# Interface mutations in a minibinder against NADH-quinone oxidoreductase subunit C

The target was NADH-quinone oxidoreductase subunit C from Candidatus Verstraetearchaeota.

Target sequence: MEDLIKRLEGYKEDIVEIKRPKERRIFVRVKADGFKKFLSRLIDDLELRHLSTITGVDLGQEMELLYHFSYKYSVEISIGVKVPKSAPKVPTITDLIPGAIFYEQEIHDLLGIEFEGHPNMGPLILPEGWPEGVYPLRKEYTVQELNRIARGGG

Starting minibinder: RFSEARELLRKFAKKVAKDYELTPLEEVFERYMLLAQVFPGYPDAFRSFLRLLAKEVRSFGDDEEVREFDEAVREIEEELR

Computed backbone of the complex, before any changes:
Amino acid sequence: MEDLIKRLEGYKEDIVEIKRPKERRIFVRVKADGFKKFLSRLIDDLELRHLSTITGVDLGQEMELLYHFSYKYSVEISIGVKVPKSAPKVPTITDLIPGAIFYEQEIHDLLGIEFEGHPNMGPLILPEGWPEGVYPLRKEYTVQELNRIARGGG
Amino acid sequence: RFSEARELLRKFAKKVAKDYELTPLEEVFERYMLLAQVFPGYPDAFRSFLRLLAKEVRSFGDDEEVREFDEAVREIEEELR
């Protein structure tokens, strides 16, 4: 843990905040500008190969992606980046972590966040005939509206 | 049973989000649960998110809380299959 904290200090120009709520739990929010470069250096420096998942949330004016990594099988590092909901895009990380490919596809389907350079951004989990531009994890949709869209085919 | 499991998982997600001051994990959980009512299937991202919550519950919960959480996850996963 101390070694990890010391290494994170080397990236403080990219970091907005660090929270360490528990001994084995770290949250790092980073600037969207330079996010891919930051993540690339962190992955290499820490040998951070295990991506547990990617989660996304609609915060209203912004959306936030959380990249949850397991470090040395004992510490969970969550890296958060906020993007504007009006222009929601980040670079893909599939070139760094090939296993991210399906997580990024799911987030794109559900929230409409574009992962620039993703090798296969076609729909993954949305039903056939789902209307374009309707992203079911966004706040504007109620369950009743989503059910109507899913049942009506469109 | 399903509504009880959903509420229990929602409460645990809220506790984890509060303790860690993370992006609102409760809201992530609620939106995935809404999606699960519409689509057949169980997104890999949501399954992995539940595993993340399980790690947190085991770090602070007593044996009863862990059992309640595990049973609730099992019921949600059965409903989503």
């Amino acid at each position: 843990m101390e070694d990890l904290i010391k290494r994170l200090e080397g990236y403080k120009e990219d970091i907005v905040e660090i929270k360490r709520p528990k001994e084995r739990r770290i949250f790092v929010r980073v600037k969207a500008d330079g996010f891919k470069k930051f993540l690339s250096r962190l992955i290499d420096d820490l040998e951070l190969r295990h991506l547990s998942t990617i989660t996304g949330v609609d915060l209203g004016q912004e959306m936030e992606l959380l990249y949850h990594f397991s470090y040395k099988y004992s510490v969970e590092i969550s890296i958060g980046v906020k993007v504007p909901k009006s222009a929601p895009k980040v670079p893909t990380i599939t070139d760094l972590i090939p296993g991210a490919i399906f997580y990024e596809q799911e987030i794109h389907d559900l929230l409409g966040i574009e992962f620039e350079g993703h090798p296969n951004m076609g729909p993954l989990i949305l039903p056939e005939g789902w209307p374009e531009g309707v992203y079911p994890l966004r706040k504007e949709y109620t369950v009743q509206e989503l059910n109507r869209i899913a049942r009506g085919g469109g | 049973r399903f509504s009880e499991a959903r509420e229990l998982l929602r409460k645990f997600a809220k506790k984890v989000a509060k303790d860690y001051e993370l992006t609102p994990l409760e809201e992530v959980f609620e939106r995935y649960m809404l999606l699960a009512q519409v689509f057949p299937g169980y997104p890999d991202a949501f399954r992995s998110f539940l595993r993340l919550l399980a790690k947190e519950v085991r770090s602070f919960g007593d044996d009863e809380e862990v059992r309640e959480f595990d049973e609730a996850v099992r019921e949600i996963e059965e409903e989503l299959r």

All structures and outcomes described here were computed, and none was tested by experiment.

## The second and third helices and their neighbors

The first candidate changed binder leucine 34 to histidine and glutamate 56 to lysine, and was predicted to bind more weakly than the start. Leu34, in the second helix, had rested on target Val143, while Glu56, in the third, had formed a salt bridge with target Arg25. No reliable pose emerged, but lysine would plausibly repel that arginine.

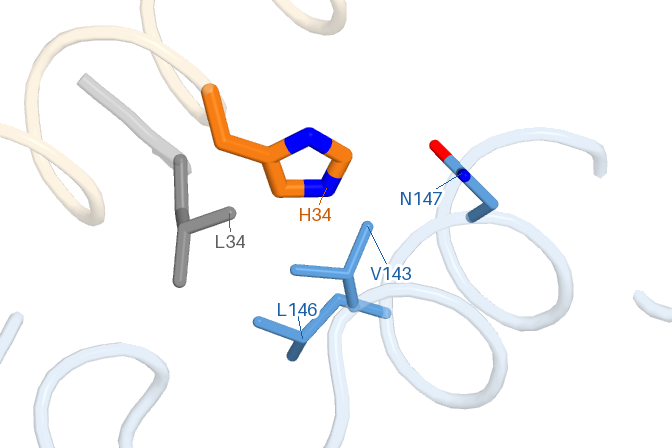
Binder leucine 34 (gray) to histidine (orange), with target Val143, Leu146 and Asn147 (blue). Only one of the repeated predictions is pictured each time, with dashes for its possible hydrogen bonds; the text follows the consensus of the predictions, so the two can differ.

Mutating arginine 31 to proline and tyrosine 32 to methionine was computed to be unfavorable. Both binder residues had lain against target Leu137, and Arg31 had hydrogen-bonded to the target backbone at Pro136, Arg138 and Tyr141. The new contacts were uncertain, though proline cannot donate such bonds and tends to disrupt helices.

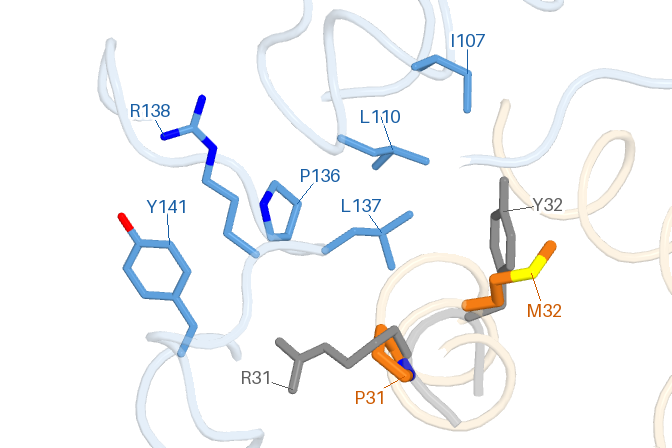
Binder arginine 31 to proline and tyrosine 32 to methionine, overlaid on the earlier pose near target Pro136, Leu137 and Tyr141.

The next candidate, glutamate 56 to serine with valine 66 to isoleucine, was predicted to be deleterious. Binder Val66, in the fourth helix, had made no lasting target contact. Loss of the salt bridge to target Arg25 was therefore the likelier cause, although the complex could not be modelled with confidence.

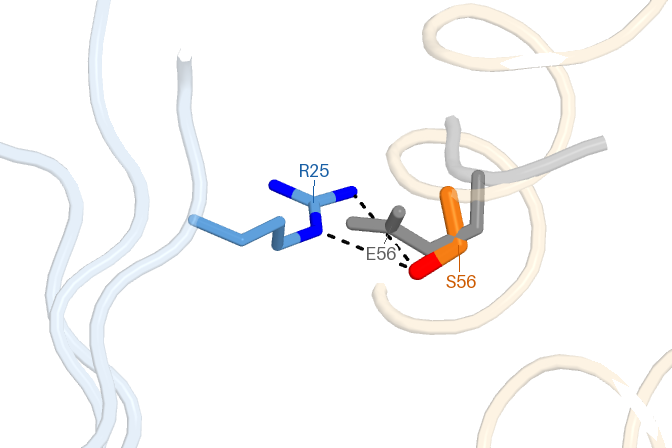
Binder glutamate 56 to serine, beside target Arg25.

Changing glutamate 21 to threonine and arginine 31 to leucine weakened predicted binding. Binder Glu21, in the loop after the first helix, had held target Lys19 through a salt bridge and a backbone hydrogen bond. The pose was unresolved, but threonine lacks the charge for that bridge, and a leucine side chain cannot reproduce arginine's hydrogen bonds.

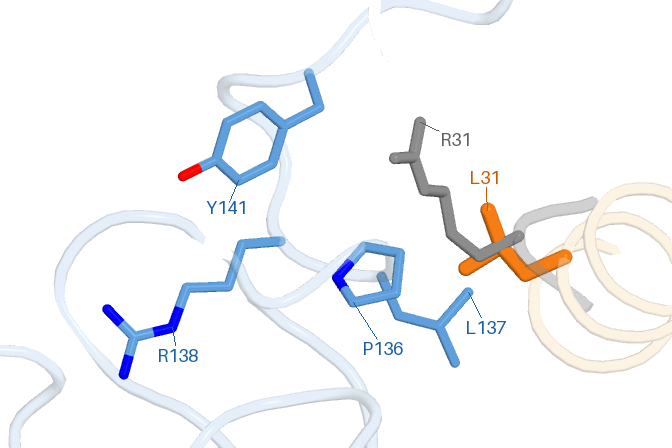
Binder arginine 31 to leucine, with target Pro136, Leu137, Arg138 and Tyr141.

Glutamine 37 to arginine, paired with phenylalanine 49 to valine, was computed to be unfavorable. Binder Gln37 had touched target Val143, and binder Phe49 had covered target Thr55. A charge beside a nonpolar patch or the loss of aromatic bulk could have been responsible; no dependable structure distinguished them.

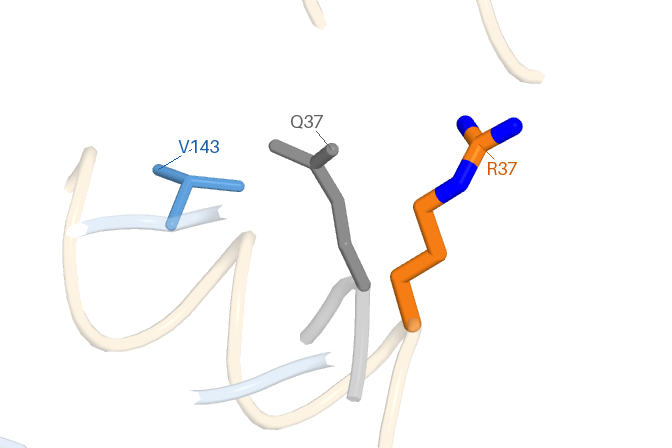
Binder glutamine 37 to arginine, beside target Val143.

A candidate combining leucine 22 to phenylalanine with arginine 31 to glutamate was predicted to bind more weakly. Binder Leu22 had leaned on target Phe27, and the fit of the larger ring remained unclear. Glutamate at position 31 would probably be a poor partner for the target's backbone carbonyls, which need hydrogen-bond donors.

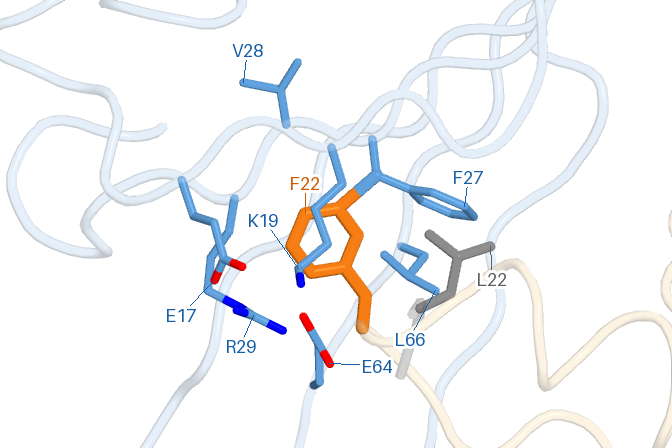
Binder leucine 22 to phenylalanine, near target Lys19, Phe27 and Leu66.

Mutating tyrosine 20 to serine and leucine 34 to arginine was predicted to be deleterious. Binder Tyr20, in the first helix, had lain across target Pro21, Lys22 and Arg25. The pair removed that ring and introduced a charge near target Val143, but without a trustworthy pose neither effect could be singled out.

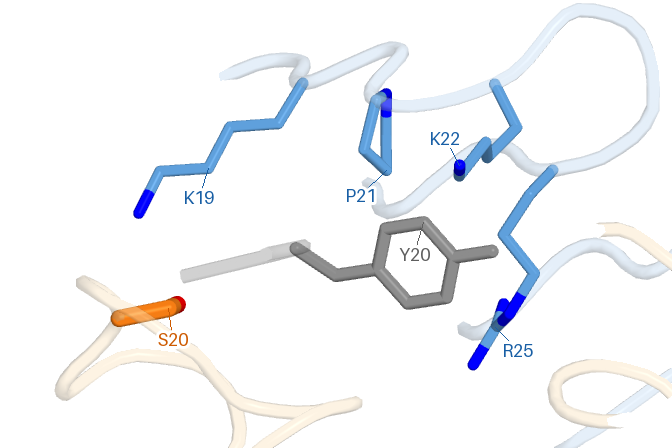
Binder tyrosine 20 to serine, overlaid on the earlier pose beside target Pro21, Lys22 and Arg25.

Glutamate 27 to alanine with leucine 34 to threonine was computed to be unfavorable. Binder Glu27 had formed a salt bridge with target Lys139, which alanine cannot do, and threonine suits a helix less well than leucine. The new geometry was uncertain, and the start remained the best design so far.

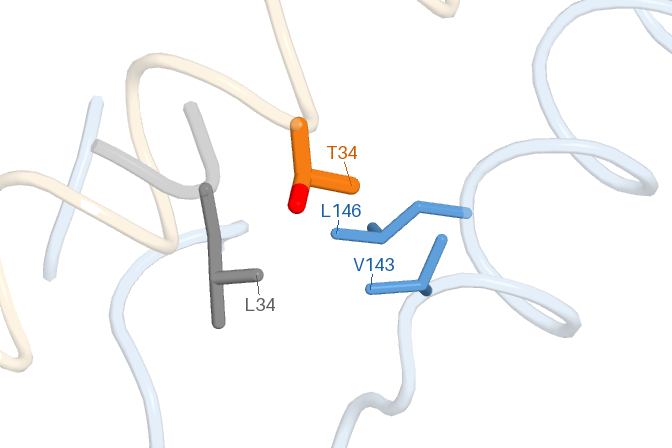
Binder leucine 34 to threonine, with target Val143 and Leu146.

## The surfaces around target Glu106 and Leu137

With threonine 23 changed to glutamate and alanine 45 to serine, the binder was predicted to bind more tightly. Its loop residue Thr23 had touched target Val57 and hydrogen-bonded to target Glu64, whereas Glu23 found no steady partner. In the third helix, binder Ala45 had made backbone hydrogen bonds to target Thr53 and Glu106. Ser45 kept only the latter but added a side-chain bond to Glu106. This pairing of hydroxyl and carboxylate may explain the gain, though it was not isolated. Both mutations were carried forward.

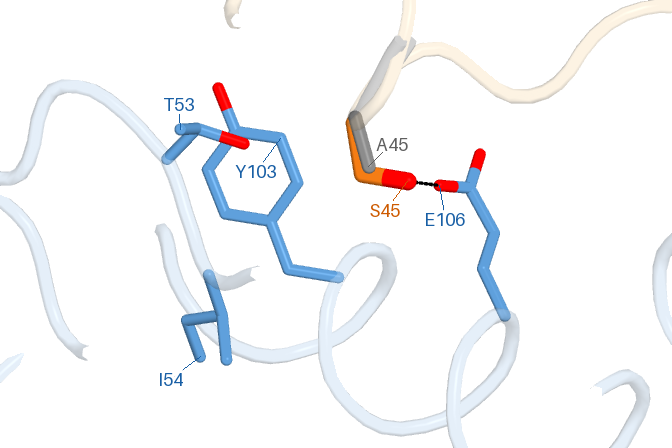
Binder alanine 45 to serine, with target Thr53, Tyr103 and Glu106.

Against this new best design so far, leucine 34 to isoleucine with serine 48 to threonine was predicted to be deleterious. Binder Leu34 had contacted target Val143 and Leu146, and binder Ser48 had touched target Thr53 and hydrogen-bonded to target Tyr103. Both replacements branch near the backbone, which might strain their helices, but no reliable pose confirmed this.

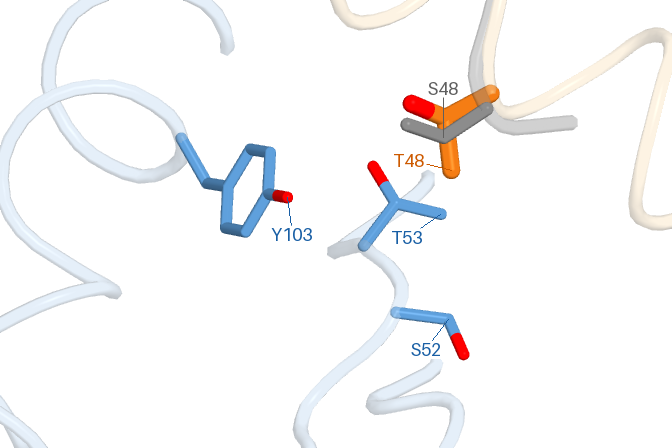
Binder serine 48 to threonine, with target Ser52, Thr53 and Tyr103.

Changing arginine 31 to tyrosine and tyrosine 32 to proline was computed to be strongly unfavorable. Binder Arg31 had bonded to the backbone of target Tyr141, and binder Tyr32 had nestled against target Leu110 and Leu137. The candidate could not be placed confidently; proline probably distorted the helix as well as removing the ring.

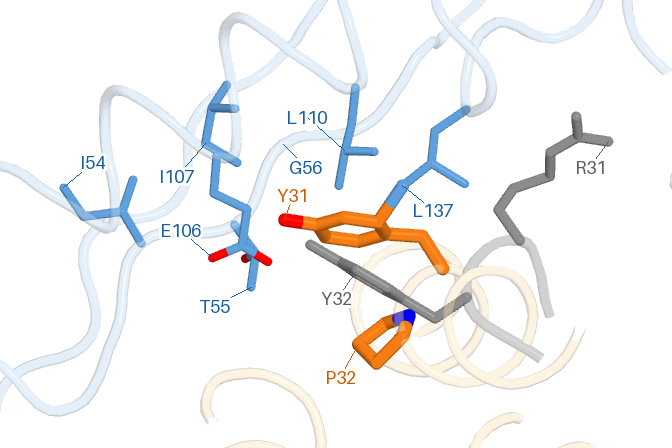
Binder arginine 31 to tyrosine and tyrosine 32 to proline, near target Leu110 and Leu137.

Arginine 31 to tyrosine, this time with glutamine 37 to methionine, weakened predicted binding. Binder Gln37 had no persistent contact in the best design so far, which pointed to the loss of Arg31 and its hold on target Leu137 and Tyr141. The tyrosine's own contacts remained undetermined.

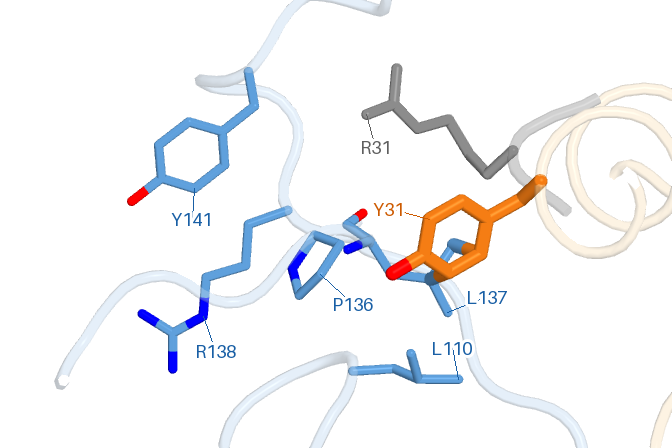
Binder arginine 31 to tyrosine, with target Pro136, Leu137 and Tyr141.

## The first loop and the helical face

Mutating glutamate 21 to alanine and leucine 25 to alanine was predicted to be neutral. Binder Ala21 lost the backbone hydrogen bond to target Lys19 but still touched it and also reached target Pro21, while position 25 had no steady contact in either form. Binder Leu22 gained target Arg25, and binder Arg31 exchanged its bond to target Tyr141 for packing against target Lys139. These shifts apparently balanced, and neither mutation was kept.

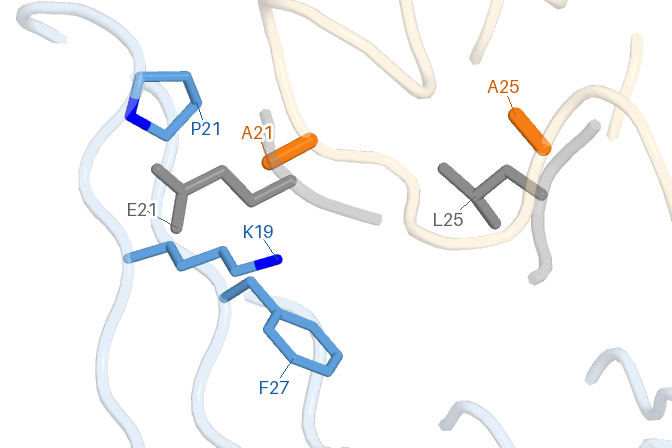
Binder glutamate 21 and leucine 25 to alanine near target Lys19, Pro21 and Phe27, with the old binder overlaid on the new pose.

The candidate carrying glutamate 27 to threonine and serine 45 to methionine was predicted to bind far more weakly. Binder Glu27 had rested on target Val57, and binder Ser45 had bonded to target Glu106. Although the pose was doubtful, methionine lacks the hydroxyl and may have been too large for so close an approach.

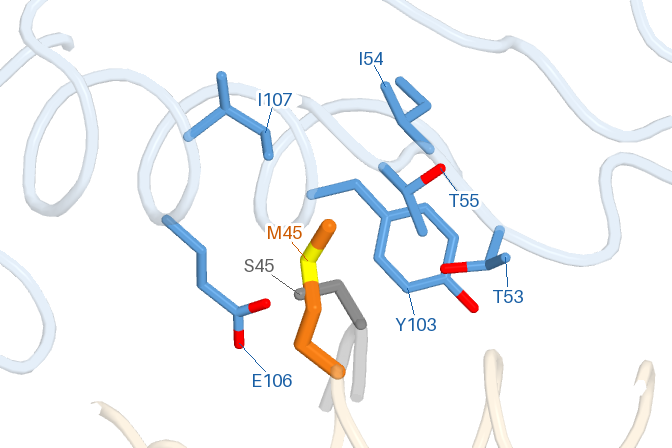
Binder serine 45 to methionine, overlaid on the earlier pose near target Thr53, Tyr103 and Glu106.

Leucine 22 to methionine with phenylalanine 60 to methionine left predicted binding about unchanged. Binder Met22 traded packing on target Phe27 for glancing contacts with target Pro21, Arg25 and Ser78, and binder position 60 lost its faint contact with target Lys22. Binder Arg31 gained a bond to the backbone of target Leu137, perhaps compensating. The pair was not retained.

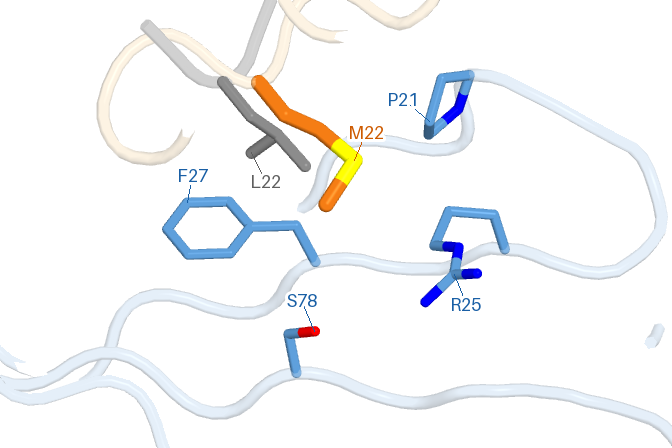
Binder leucine 22 to methionine, with target Pro21, Arg25, Phe27 and Ser78.

Changing valine 28 to serine and proline 43 to methionine was computed to be unfavorable. Binder Val28 had sat against target Val57, and the binder's loop residue Pro43 against target Glu106 and Ile125. No convincing pose resulted; a lost hydrophobic contact and a looser loop were both plausible causes.

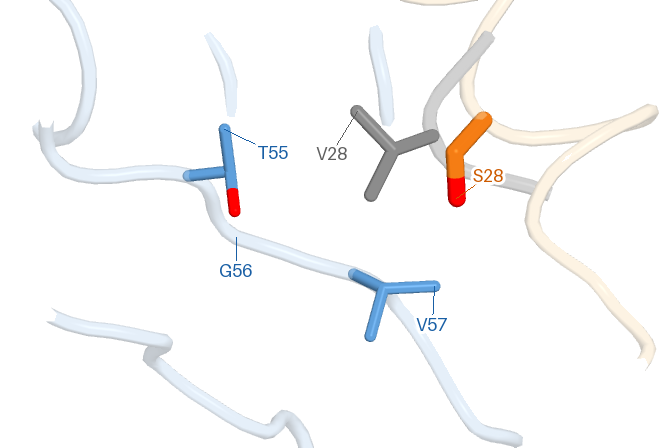
Binder valine 28 to serine, overlaid on the earlier pose beside target Thr55, Gly56 and Val57.

A candidate combining tyrosine 20 to serine with proline 24 to glycine was predicted to bind far more tightly. Binder Ser20 kept target Arg25 but gave up target Pro21 and Lys22. Binder Pro24 had brushed target Val57, Glu64 and Leu66, of which glycine grazed only Val57. Elsewhere, binder Glu21 reached target Pro21, binder Gln37 met target Val143, and binder Arg31 bonded to the backbone of target Leu137. Binder Ser48 lost its bond to target Tyr103, and binder Leu52 its contact with target Glu76.

A more flexible loop may have let the helices settle better. However, Ser20 had also appeared in an unfavorable candidate, and neither mutation was tested alone. Both entered the best design so far.

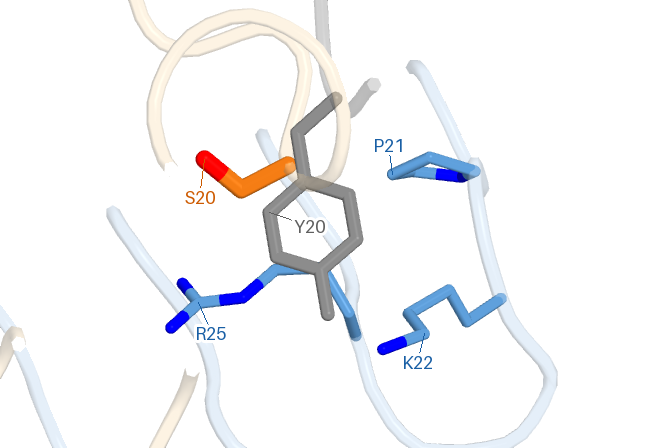
Binder tyrosine 20 to serine, with target Pro21, Lys22 and Arg25.

On that background, leucine 34 to arginine with glutamate 56 to arginine was predicted to be strongly deleterious. The original binder residues had contacted target Val143 and Arg25, respectively. The new arrangement was uncertain, but replacing a salt bridge with like charges again offered a reasonable explanation.

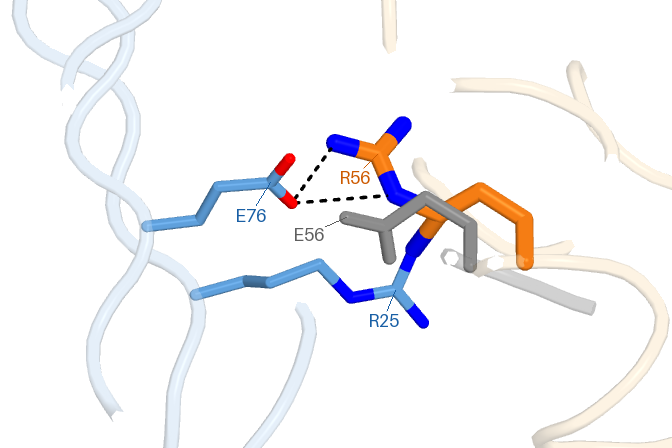
Binder glutamate 56 to arginine, with target Arg25 and Glu76.

Mutating glutamate 21 to glycine and leucine 34 to asparagine was predicted to be neutral. Binder Gly21 only skimmed target Lys19, Pro21 and Phe27, where glutamate had packed against Lys19 and Pro21. Binder Asn34 still rested on target Val143, suggesting that leucine was not essential there. Binder Arg31 lost its bonds to target Pro136 and Leu137 but gained contact with target Lys139. Neither mutation was kept.

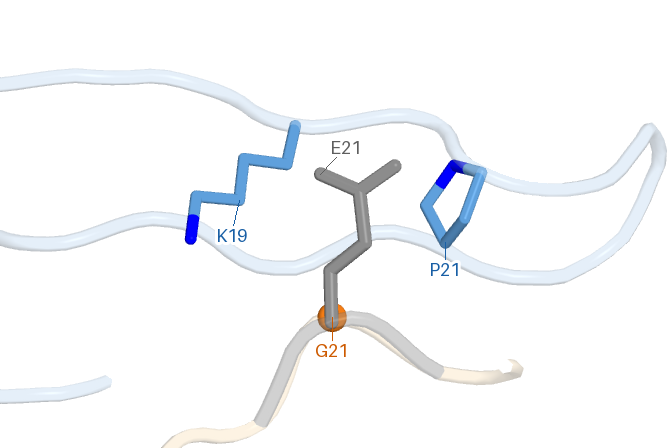
Binder glutamate 21 to glycine, with target Lys19 and Pro21.

## The interface as a whole

The best design overall carried tyrosine 20 to serine, threonine 23 to glutamate, proline 24 to glycine and alanine 45 to serine, and was predicted to bind far more tightly than the start, with a confidently modelled interface.

Final minibinder: RFSEARELLRKFAKKVAKDSELEGLEEVFERYMLLAQVFPGYPDSFRSFLRLLAKEVRSFGDDEEVREFDEAVREIEEELR

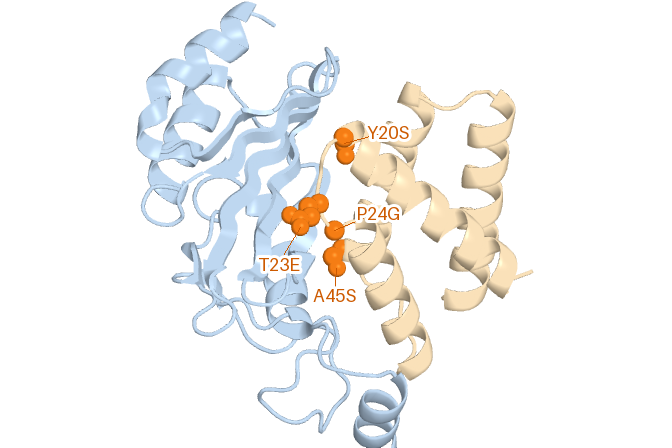
The final complex, with the target in pale blue, the binder in pale orange and side chains differing from the start as orange spheres.

Because mutations came in pairs, preferences at single positions remained inferences. The predictions favored a nonpolar binder face, with Val28 and Phe49 on target Thr55, Tyr32 and Leu35 on target Leu137, and Val38 and Phe39 on target Trp130. Around it they favored arginine at position 31 to bond with the target backbone between Pro136 and Tyr141, a small hydroxyl side chain at 45 for target Glu106, and an acid at 56 opposite target Arg25. Small residues at binder positions 20 and 24 were favorable together, while positions 21, 22 and 34 tolerated some substitutions. The predictions argued against proline at 31 or 32, bulk at 45, positive charge at 34 or 56, and every tested replacement of binder Arg31 or Glu56.